# Reading an Interface: A Small Helical Binder on a SEL1-like Repeat Protein

The target is a SEL1-like repeat protein from Butyricicoccus, possibly one domain of a longer chain. The binder is a 94-residue minibinder.

Target sequence: MKHINPGEQFRIPMDAVEDDVEKSGNKRLKTIWEKIQQEQDVDAMEYMSLAYIYGNSGLPASLEKGIGFLHLAAQGGCTTAQHYMADCYAYGIGVPQNIGLACRYYRLSTQDSDDELRETARRQLERLQTY

Starting binder sequence: MREEAKRFLERLRENRSEPEIFLILKFILRYLKRKLSESGEPPELIEEAEKLLRYIRDNPGDYEAKADFIEIFREMGERFPDALEEFRRLIFED

A model of the two together, with the target as the first chain:
């Protein structure tokens, strides 16, 4: 339990998510949710984060739940999710602004094979470190 | 057809700040790039989208540019229907 410290403020409310998915009546969301629970599937985490952040497919929009799944995907090594966690911290979107954590996440995300994502992360690091 | 892009944009603007809207648009582009990397990238569409995203970052009040950007998502969905099936259902279908 204590070994999940960085994710404690982002803890996924499992019963509430289960209820949201059931109420949606969306079979794809149910499959995605099952992959997260059974396989810790990082791609499924990323999809669920987008679904909650945008608020479609019968899910009520929830920035908190969306960021919770984004954080989970980032911990699983998803460099795209690491980049967006950095953006959230840099701009205070869904989390209190934290430049140190933003820089940390940007650095993690620079291991992405996507050249544009890497370059964007480096530009953000340069901008933020002058503060 | 831009009507779907405008409807999507109207939904994005509900109770969201401009930085939140930008973050969502950026997220979607990166998600699409990842999904398309194994199916054969459309480099000109991706380049156009990335240039528009940088423009939107600097010009957040230009909602015509945002609609144009979303039209690129719709065009990608039409070109790569199998790879982007789940995305199209999430974004453009109720």
């Amino acid at each position: 339990m204590k070994h999940i410290n960085p994710g404690e403020q982002f803890r996924i409310p499992m019963d509430a998510v289960e209820d949201d998915v059931e109420k949606s009546g969306n079979k794809r969301l149910k499959t995605i949710w099952e992959k997260i629970q059974q396989e810790q599937d990082v791609d499924a985490m990323e999809y669920m984060s987008l679904a909650y952040i945008y608020g479609n497919s019968g899910l009520p929009a929830s920035l908190e739940k969306g960021i919770g799944f984004l954080h989970l995907a980032a911990q699983g090594g998803c460099t795209t999710a690491q980049h967006y966690m950095a953006d959230c911290y840099a701009y205070g979107i869904g989390v209190p602004q934290n430049i140190g954590l933003a820089c940390r996440y940007y650095r993690l995300s620079t291991q992405d094979s996507d050249d544009e994502l890497r370059e964007t992360a480096r530009r953000q690091l340069e901008r933020l470190q002058t503060y | 057809m831009r009507e779907e892009a405008k409807r999507f944009l109207e939904r994005l603007r509900e109770n969201r700040s401009e930085p939140e809207i930008f973050l969502i648009l950026k997220f979607i582009l990166r998600y699409l790039k990842r999904k398309l990397s194994e199916s054969g990238e459309p480099p000109e569409l991706i380049e156009e989208a990335e240039k528009l995203l940088r423009y939107i970052r600097d010009n957040p009040g230009d909602y015509e540019a945002k609609a144009d950007f979303i039209e690129i998502f719709r065009e990608m969905g039409e070109r790569f229907p199998d790879a982007l099936e789940e995305f199209r259902r999430l974004i453009f279908e109720d």

The target's site is mostly helical. Its center is greasy and aromatic, with L50, I53 and Y54 close to L70 and Y84. Around this lie acidic residues: D43 and E46 on one side, D87, D114 and E116 on another. R28 adds a positive charge at the edge, and a loop through G55 and N56 offers polar contacts.

The binder meets this surface with helices 1, 2, 3 and 5. Helix 2 runs through the middle: its F27 sits in the greasy center, while K26, K33 and R34 face acids.

Both the complexes and the verdicts on binding are computed, not measured. Each round tests one or two replacements in the template, the best design so far. Try to answer before reading on.

## Helix 2 beside D43 and E46

Round 1. Binder R34, on helix 2, forms salt bridges with target D43 and E46. Is R34K likely to make the binder stickier toward the target?

Prediction: No, likely unchanged. K34 keeps both salt bridges, presumably because lysine carries the same positive charge. The template stays as it was.

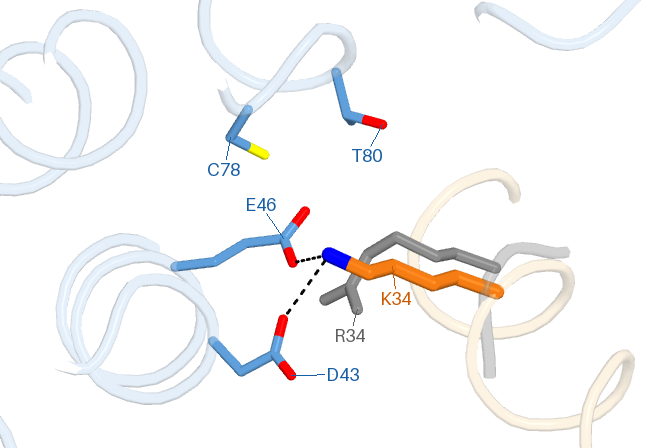
Close-up of R34K, with the old side chain gray, the new one orange, and target residues D43, E46, C78 and T80 blue. The close-ups each come from a single predicted structure, whose polar contacts are dashed; the discussion ignores those that don't recur across predictions.

Round 2. The same position takes a proline. Sort R34P into one of three bins: stronger binder, weaker binder, or no change.

Prediction: Weaker binder, by a wide margin. The salt bridges to D43 and E46 have no replacement, and the model cannot place P34 reliably. Proline has no charge and tends to disrupt helices, which likely explains the loss. The template is kept.

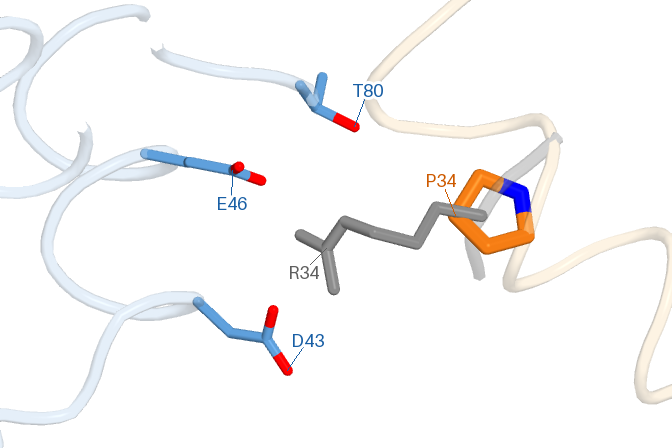
Close-up of R34P, with target residues D43, E46 and T80.

Round 3. R34G comes together with L90I, on helix 5, where L90 packs against target Y47, L50 and A51. If we swap in this double variant, does the binder hold onto the target any differently?

Prediction: Yes, it loses hold, and badly. G34 has no lasting contact with the target. I90 still packs on Y47 and L50 and keeps its backbone hydrogen bond to N56, but no longer touches A51. The missing charge at 34 is a plausible cause, though the pair cannot be separated. Neither replacement is kept.

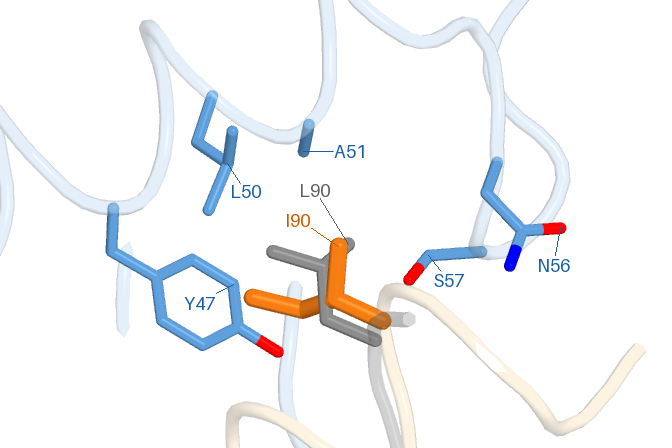
Close-up of L90I, with target residues Y47, L50, A51, N56 and S57.

## The greasy center and the helix 5 edge

Round 4. Binder F27, on helix 2, packs on target E46, L50, I53, L70 and Y84. Explain whether the F27V variant gains or loses affinity for the target compared with the template.

Prediction: It loses affinity. V27 reaches only L50 and Y84. Valine is much smaller than phenylalanine, so it probably fills less of this greasy center. F27 remains in the template.

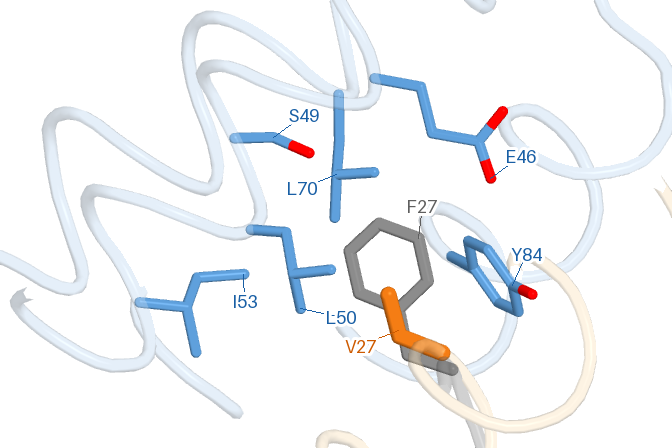
Close-up of F27V, with target residues E46, S49, L50, I53, L70 and Y84.

Round 5. Binder E93, near the end of helix 5, uses its backbone to hydrogen-bond target N56. Does E93K retain, exceed, or fall short of the binding of the template?

Prediction: It retains it. K93 has only a marginal contact with N56, yet little seems to depend on this side chain, which did not make the original bond. The template does not change.

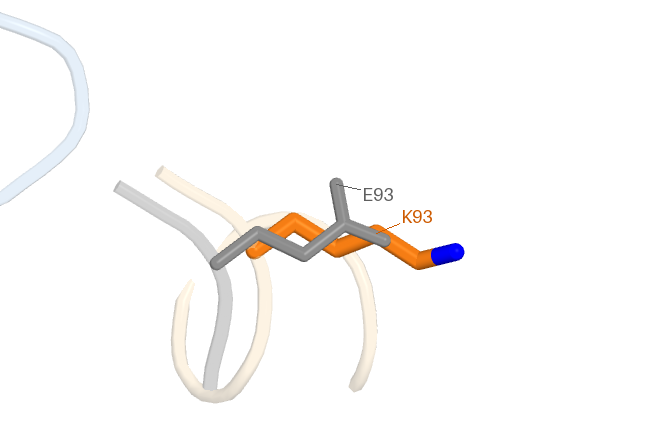
Close-up of E93K, where no target residue is close enough to be drawn.

Round 6. Two replacements arrive together: Y31L on helix 2, where Y31 packs on target E46 and L50, and E86Y on helix 5, where E86 packs on Y47 and forms a salt bridge with R28. Is the pair likely to make the binder stickier toward the target?

Prediction: No, likely less sticky. L31 keeps E46 but loses L50. Y86 still packs on R28 and Y47, but without a negative charge it cannot form the salt bridge. Either loss could contribute. Both residues revert.

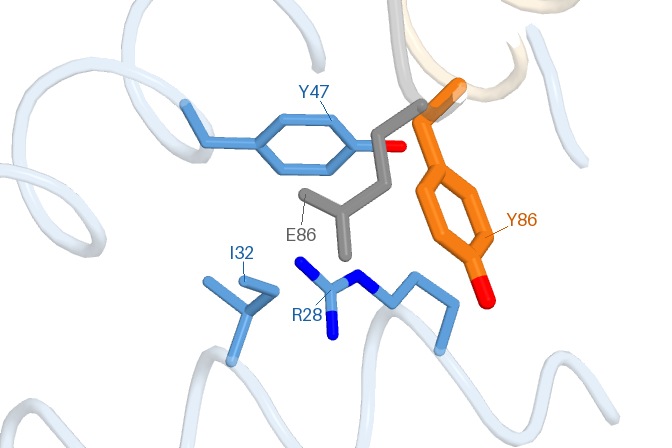
Close-up of E86Y, with target residues R28, I32 and Y47.

Round 7. Helix 5 is tested again at L90, this time alone. Sort L90W into one of three bins: stronger binder, weaker binder, or no change.

Prediction: No change. W90 packs on L50, A51 and N56, giving up Y47, and its backbone still bonds to N56. Tryptophan is also greasy, so it can probably stand in for leucine here. The template keeps L90.

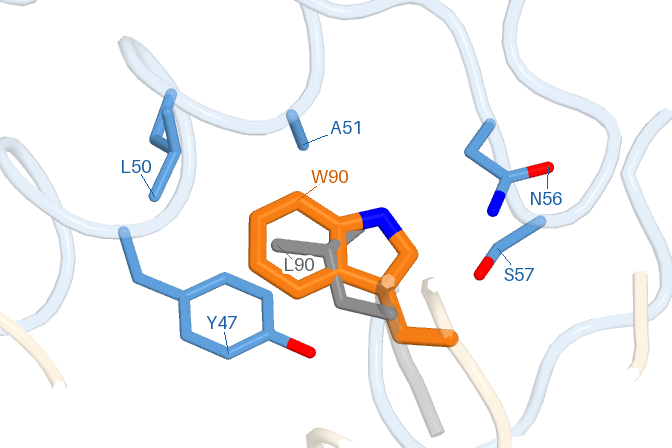
Close-up of L90W, with target residues Y47, L50, A51, N56 and S57.

## Helix 1 over Y54, and its neighbors

Round 8. Binder L12, on helix 1, packs on target Y54. If we swap in the L12Q variant, does the binder hold onto the target any differently?

Prediction: Yes, it loses some hold. Q12 trades the packing for a hydrogen bond to the backbone of Y54. A polar side chain is probably a poorer match for the aromatic ring. L12 stays.

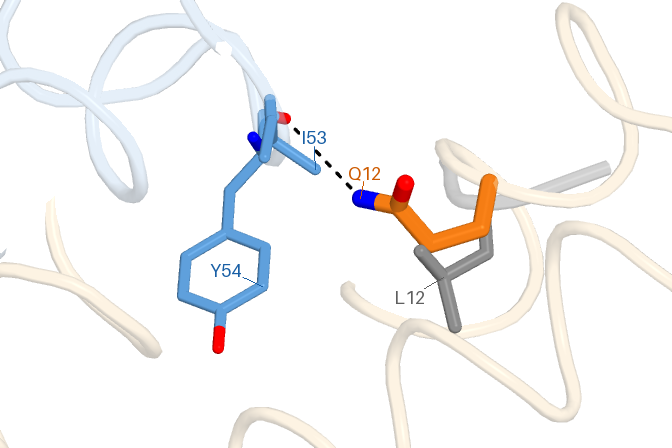
Close-up of L12Q, with target residues I53 and Y54.

Round 9. R11M, on helix 1, is paired with R30W, on helix 2. R11 hydrogen-bonds target Y54 and N56 and packs on Y54; R30 packs on T80 and L117. Explain whether the double variant gains or loses affinity for the target compared with the template.

Prediction: It loses affinity. M11 keeps only packing on N56, while W30 still packs on T80 and L117. Methionine cannot replace arginine's hydrogen bonds, a likely part of the cost, but W30 is not cleared of blame. The template is unaltered.

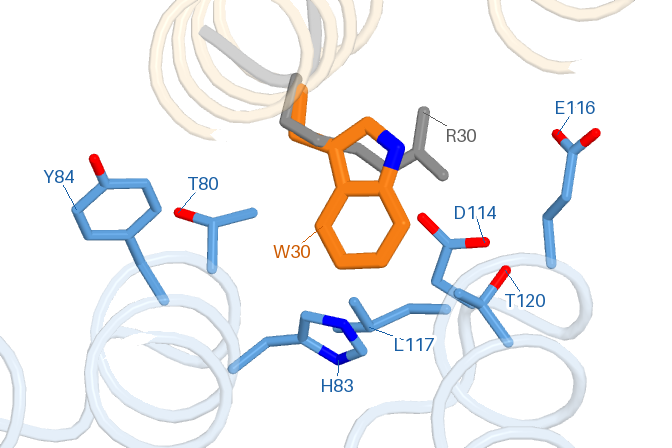
Close-up of R30W, with target residues T80, H83, Y84, D114, E116, L117 and T120.

Round 10. R16I falls in the loop after helix 1, where R16 hydrogen-bonds the backbone of target I53 and Y54. With it comes R34Y, opposite D43 and E46. Does the pair retain, exceed, or fall short of the binding of the template?

Prediction: It falls far short. Neither new side chain is placed with any certainty. Isoleucine cannot make R16's hydrogen bonds, and tyrosine lacks R34's positive charge, so both may hurt. Both arginines remain.

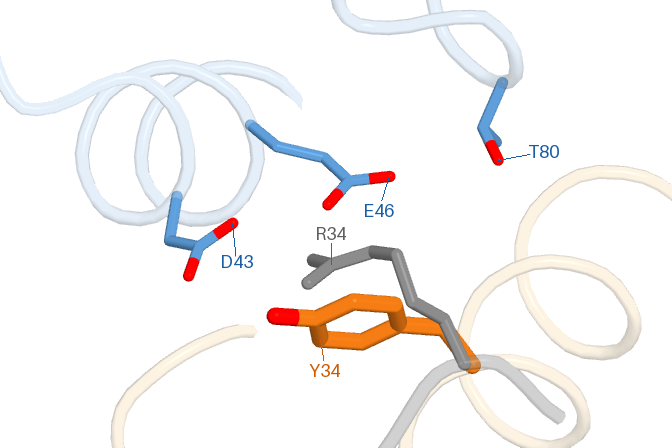
Close-up of R34Y, the variant laid onto the earlier design's pose, with target residues D43, E46 and T80.

Round 11. I24N, on helix 2, replaces a side chain that packs on target I53. E86D, on helix 5, shortens the acid that pairs with R28. Is this double variant likely to make the binder stickier toward the target?

Prediction: No, likely unchanged. N24 drops I53 but hydrogen-bonds Y54 and Y84, and D86 keeps both its salt bridge with R28 and its packing on Y47. Aspartate has the same charge as glutamate, which fits. The template carries on with I24 and E86.

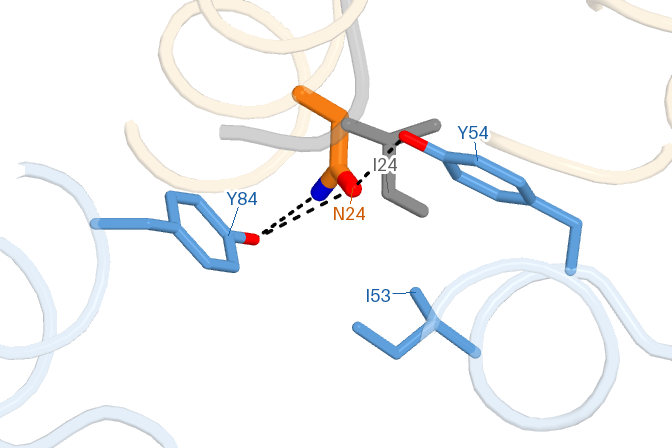
Close-up of I24N, with target residues I53, Y54 and Y84.

Round 12. F8L sits on helix 1, where F8 packs on target Y54, and R54M on helix 3, where R54 forms a salt bridge with E116. Sort the pair into one of three bins: stronger binder, weaker binder, or no change.

Prediction: Weaker binder, by a large step. The model settles on no dependable position for L8 or M54. Uncharged methionine cannot pair with E116, but how much each replacement costs is unknown. Neither is adopted.

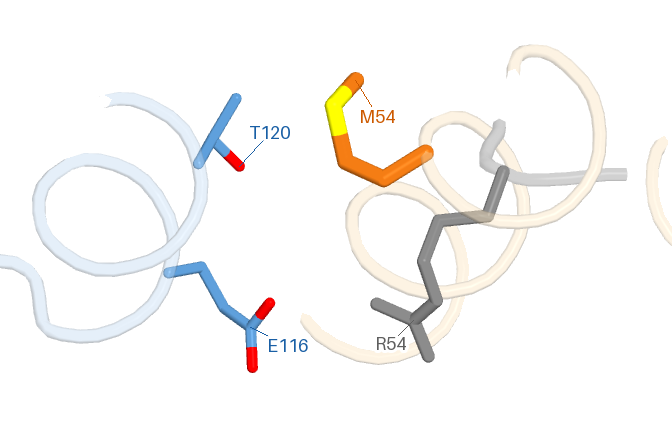
Close-up of R54M, with target residues E116 and T120.

Round 13. Neighbors on helix 2 change together: R30E, where R30 packs on target T80 and L117, and Y31W, where Y31 packs on E46 and L50. If we swap in this variant, does the binder hold onto the target any differently?

Prediction: Yes, it loses hold. E30 has only slight contact with T80 and L117, and W31 exchanges E46 for Y47. A negative charge probably suits this area poorly, with D114 and E116 nearby, though W31 may share the blame. The template is retained.

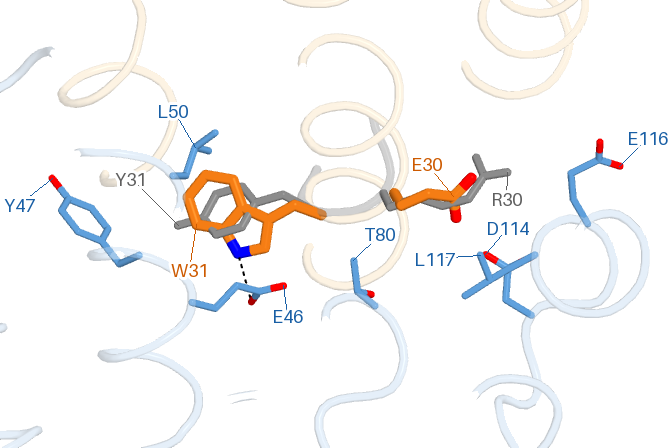
Close-up of R30E and Y31W, with target residues E46, Y47, L50, T80, D114, E116 and L117.

## The loop after helix 1, and R28

Round 14. R16Y returns to the loop residue that hydrogen-bonds the backbone of target I53 and Y54. R89E, on helix 5, replaces an arginine that packs on R28 despite their like charges. Explain whether the double variant gains or loses affinity for the target compared with the template.

Prediction: It gains affinity. Y16 keeps a hydrogen bond to the backbone of I53 and adds packing on I53 and L63. E89 forms a salt bridge with R28, likely relieving a clash of charges. The gain belongs to the pair. Y16 and E89 join the template.

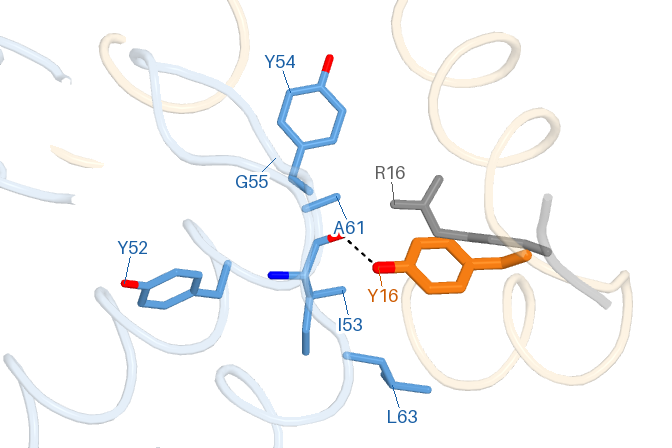
Close-up of R16Y, with target residues Y52, I53, Y54, G55, A61 and L63.

Round 15. On helix 2, E20R replaces a residue that packs on target I93, and L23E one that packs on Y84, D87 and I93. Does the pair retain, exceed, or fall short of the binding of the new template?

Prediction: It retains it. The binder shifts: R20 packs on L63 and pairs with E64, while E23 packs on I93 and hydrogen-bonds the backbone of G94. New polar contacts may offset the lost packing. The template keeps E20 and L23.

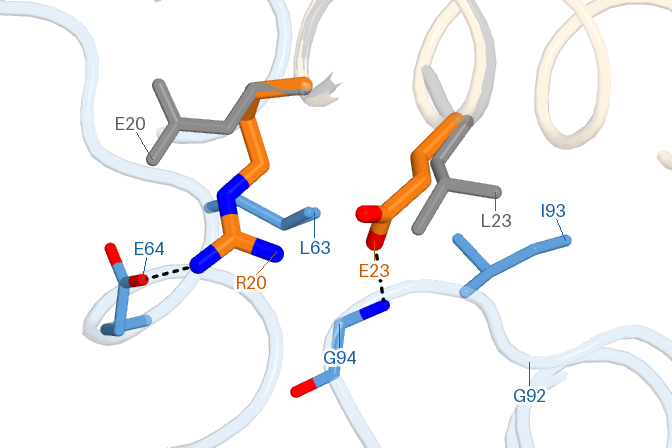
Close-up of L23E and E20R, the old binder laid onto the new pose, with target residues L63, E64, G92, I93 and G94.

Round 16. N15R, on helix 1, changes a residue only just in reach of target A61. R30F, on helix 2, replaces an arginine that packs on T80 and L117 and pairs with D114. Is the double variant likely to make the binder stickier toward the target?

Prediction: Yes, likely stickier. R15 packs on A61 and hydrogen-bonds the backbone of Y54. F30 gives up the salt bridge but packs on T80, E116 and L117. Added contact at both sites may help, though the shares are unknown. R15 and F30 are carried forward.

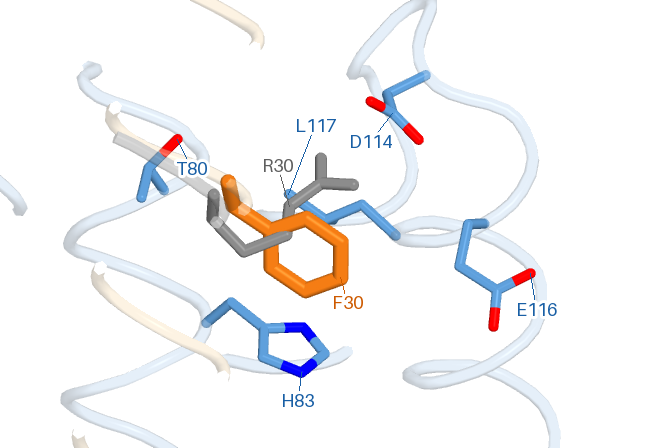
Close-up of R30F, with target residues T80, H83, D114, E116 and L117.

## Charges on helices 2 and 5, and Y54 again

Round 17. R34Q tests the position facing target D43 and E46 once more, alongside E85R on helix 5, where E85 forms a salt bridge with R28. Sort the pair into one of three bins: stronger binder, weaker binder, or no change.

Prediction: Weaker binder. Q34 still hydrogen-bonds D43 and E46 but has no charge, and R85 puts a second positive charge near R28. Both changes weaken charge pairing, a likely cause. The template keeps R34 and E85.

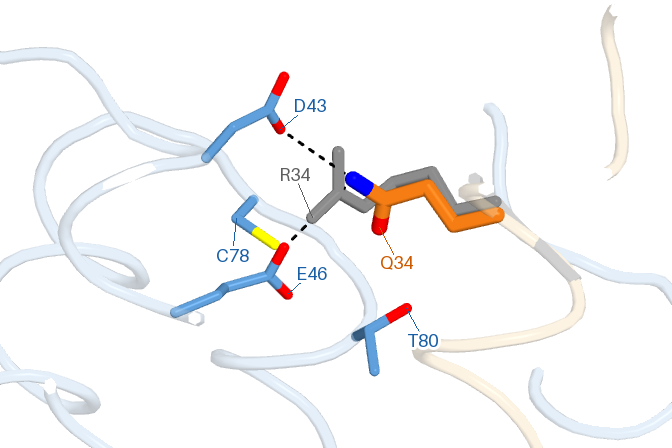
Close-up of R34Q, with target residues D43, E46, C78 and T80.

Round 18. Binder K26, on helix 2, hydrogen-bonds target H83 and forms a salt bridge with D87. If we swap in the K26N variant, does the binder hold onto the target any differently?

Prediction: Yes, it loses hold severely. N26 makes only faint contact with D87 and Y91, and the whole binder shifts. Asparagine is shorter and uncharged, so it probably cannot do lysine's work. K26 stays.

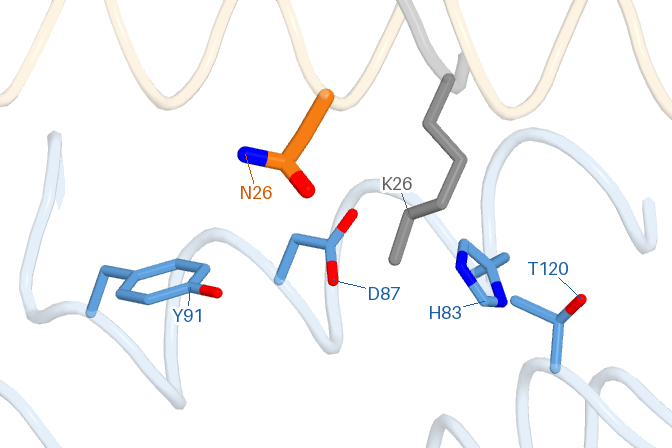
Close-up of K26N, with target residues H83, D87, Y91 and T120.

Round 19. Helix 1 offers F8 again, still packed on target Y54, and this time it changes alone. Explain whether the F8V variant gains or loses affinity for the target compared with the template.

Prediction: It gains affinity. V8 also packs on Y54, and the other shifts are small backbone exchanges in helix 5, so the contacts do not really explain the gain. V8 enters the template.

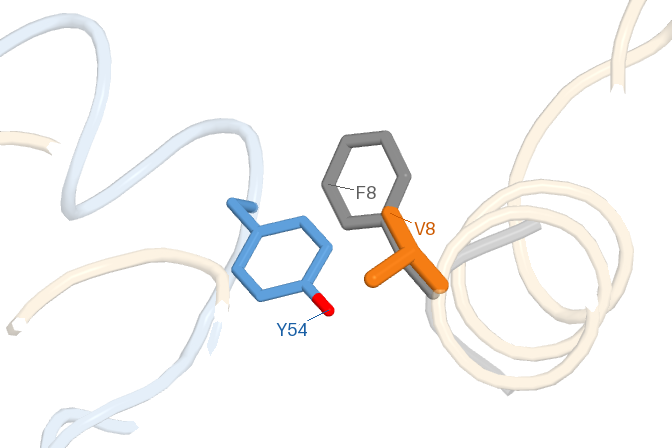
Close-up of F8V, with target residue Y54.

## The finished interface

The overall best design is the template after round 19, carrying F8V, N15R, R16Y, R30F and R89E. It is predicted to bind far better than the starting design.

Final binder sequence: MREEAKRVLERLRERYSEPEIFLILKFILFYLKRKLSESGEPPELIEEAEKLLRYIRDNPGDYEAKADFIEIFREMGERFPDALEEFRELIFED

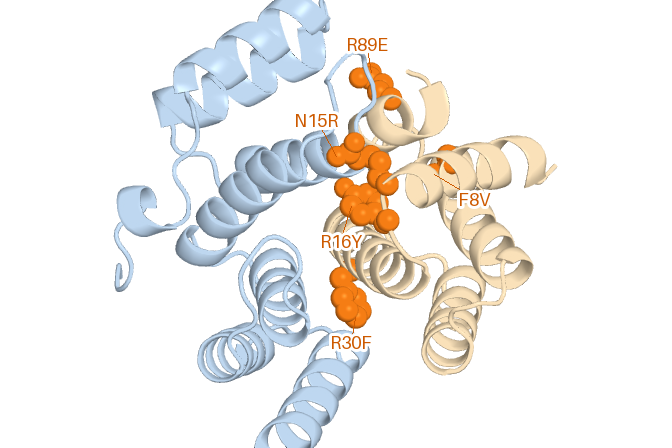
The whole final complex, target pale blue and binder pale orange, with side chains that differ from the start as orange spheres.

## What this target wants from a binder

The predictions favor a helix 2 that is greasy in the middle and positive where it meets acids. Position 27 wants a large aromatic side chain against L50, L70 and Y84. Position 26 wants lysine for H83 and D87. Position 34 wants a positive charge for D43 and E46: arginine and lysine do equally well, proline alone is very costly, and glycine, tyrosine and glutamine all appear in weaker pairs.

At position 30, phenylalanine belongs to an improved pair, while tryptophan and glutamate belong to weaker ones, so an aromatic ring alone is no guarantee. Tyrosine at 31 is worth keeping, although its replacements were never tested alone.

Over Y54, leucine at 12 is favored over glutamine, and valine at 8 over phenylalanine. Tyrosine at 16 and arginine at 15 look useful, each on the evidence of a pair. Facing R28, acids at 85, 86 and 89 make sense, and positive charges there are best avoided, again with the doubt that paired replacements bring.

Some positions appear forgiving: 90 accepts leucine or tryptophan, and 93 accepts lysine.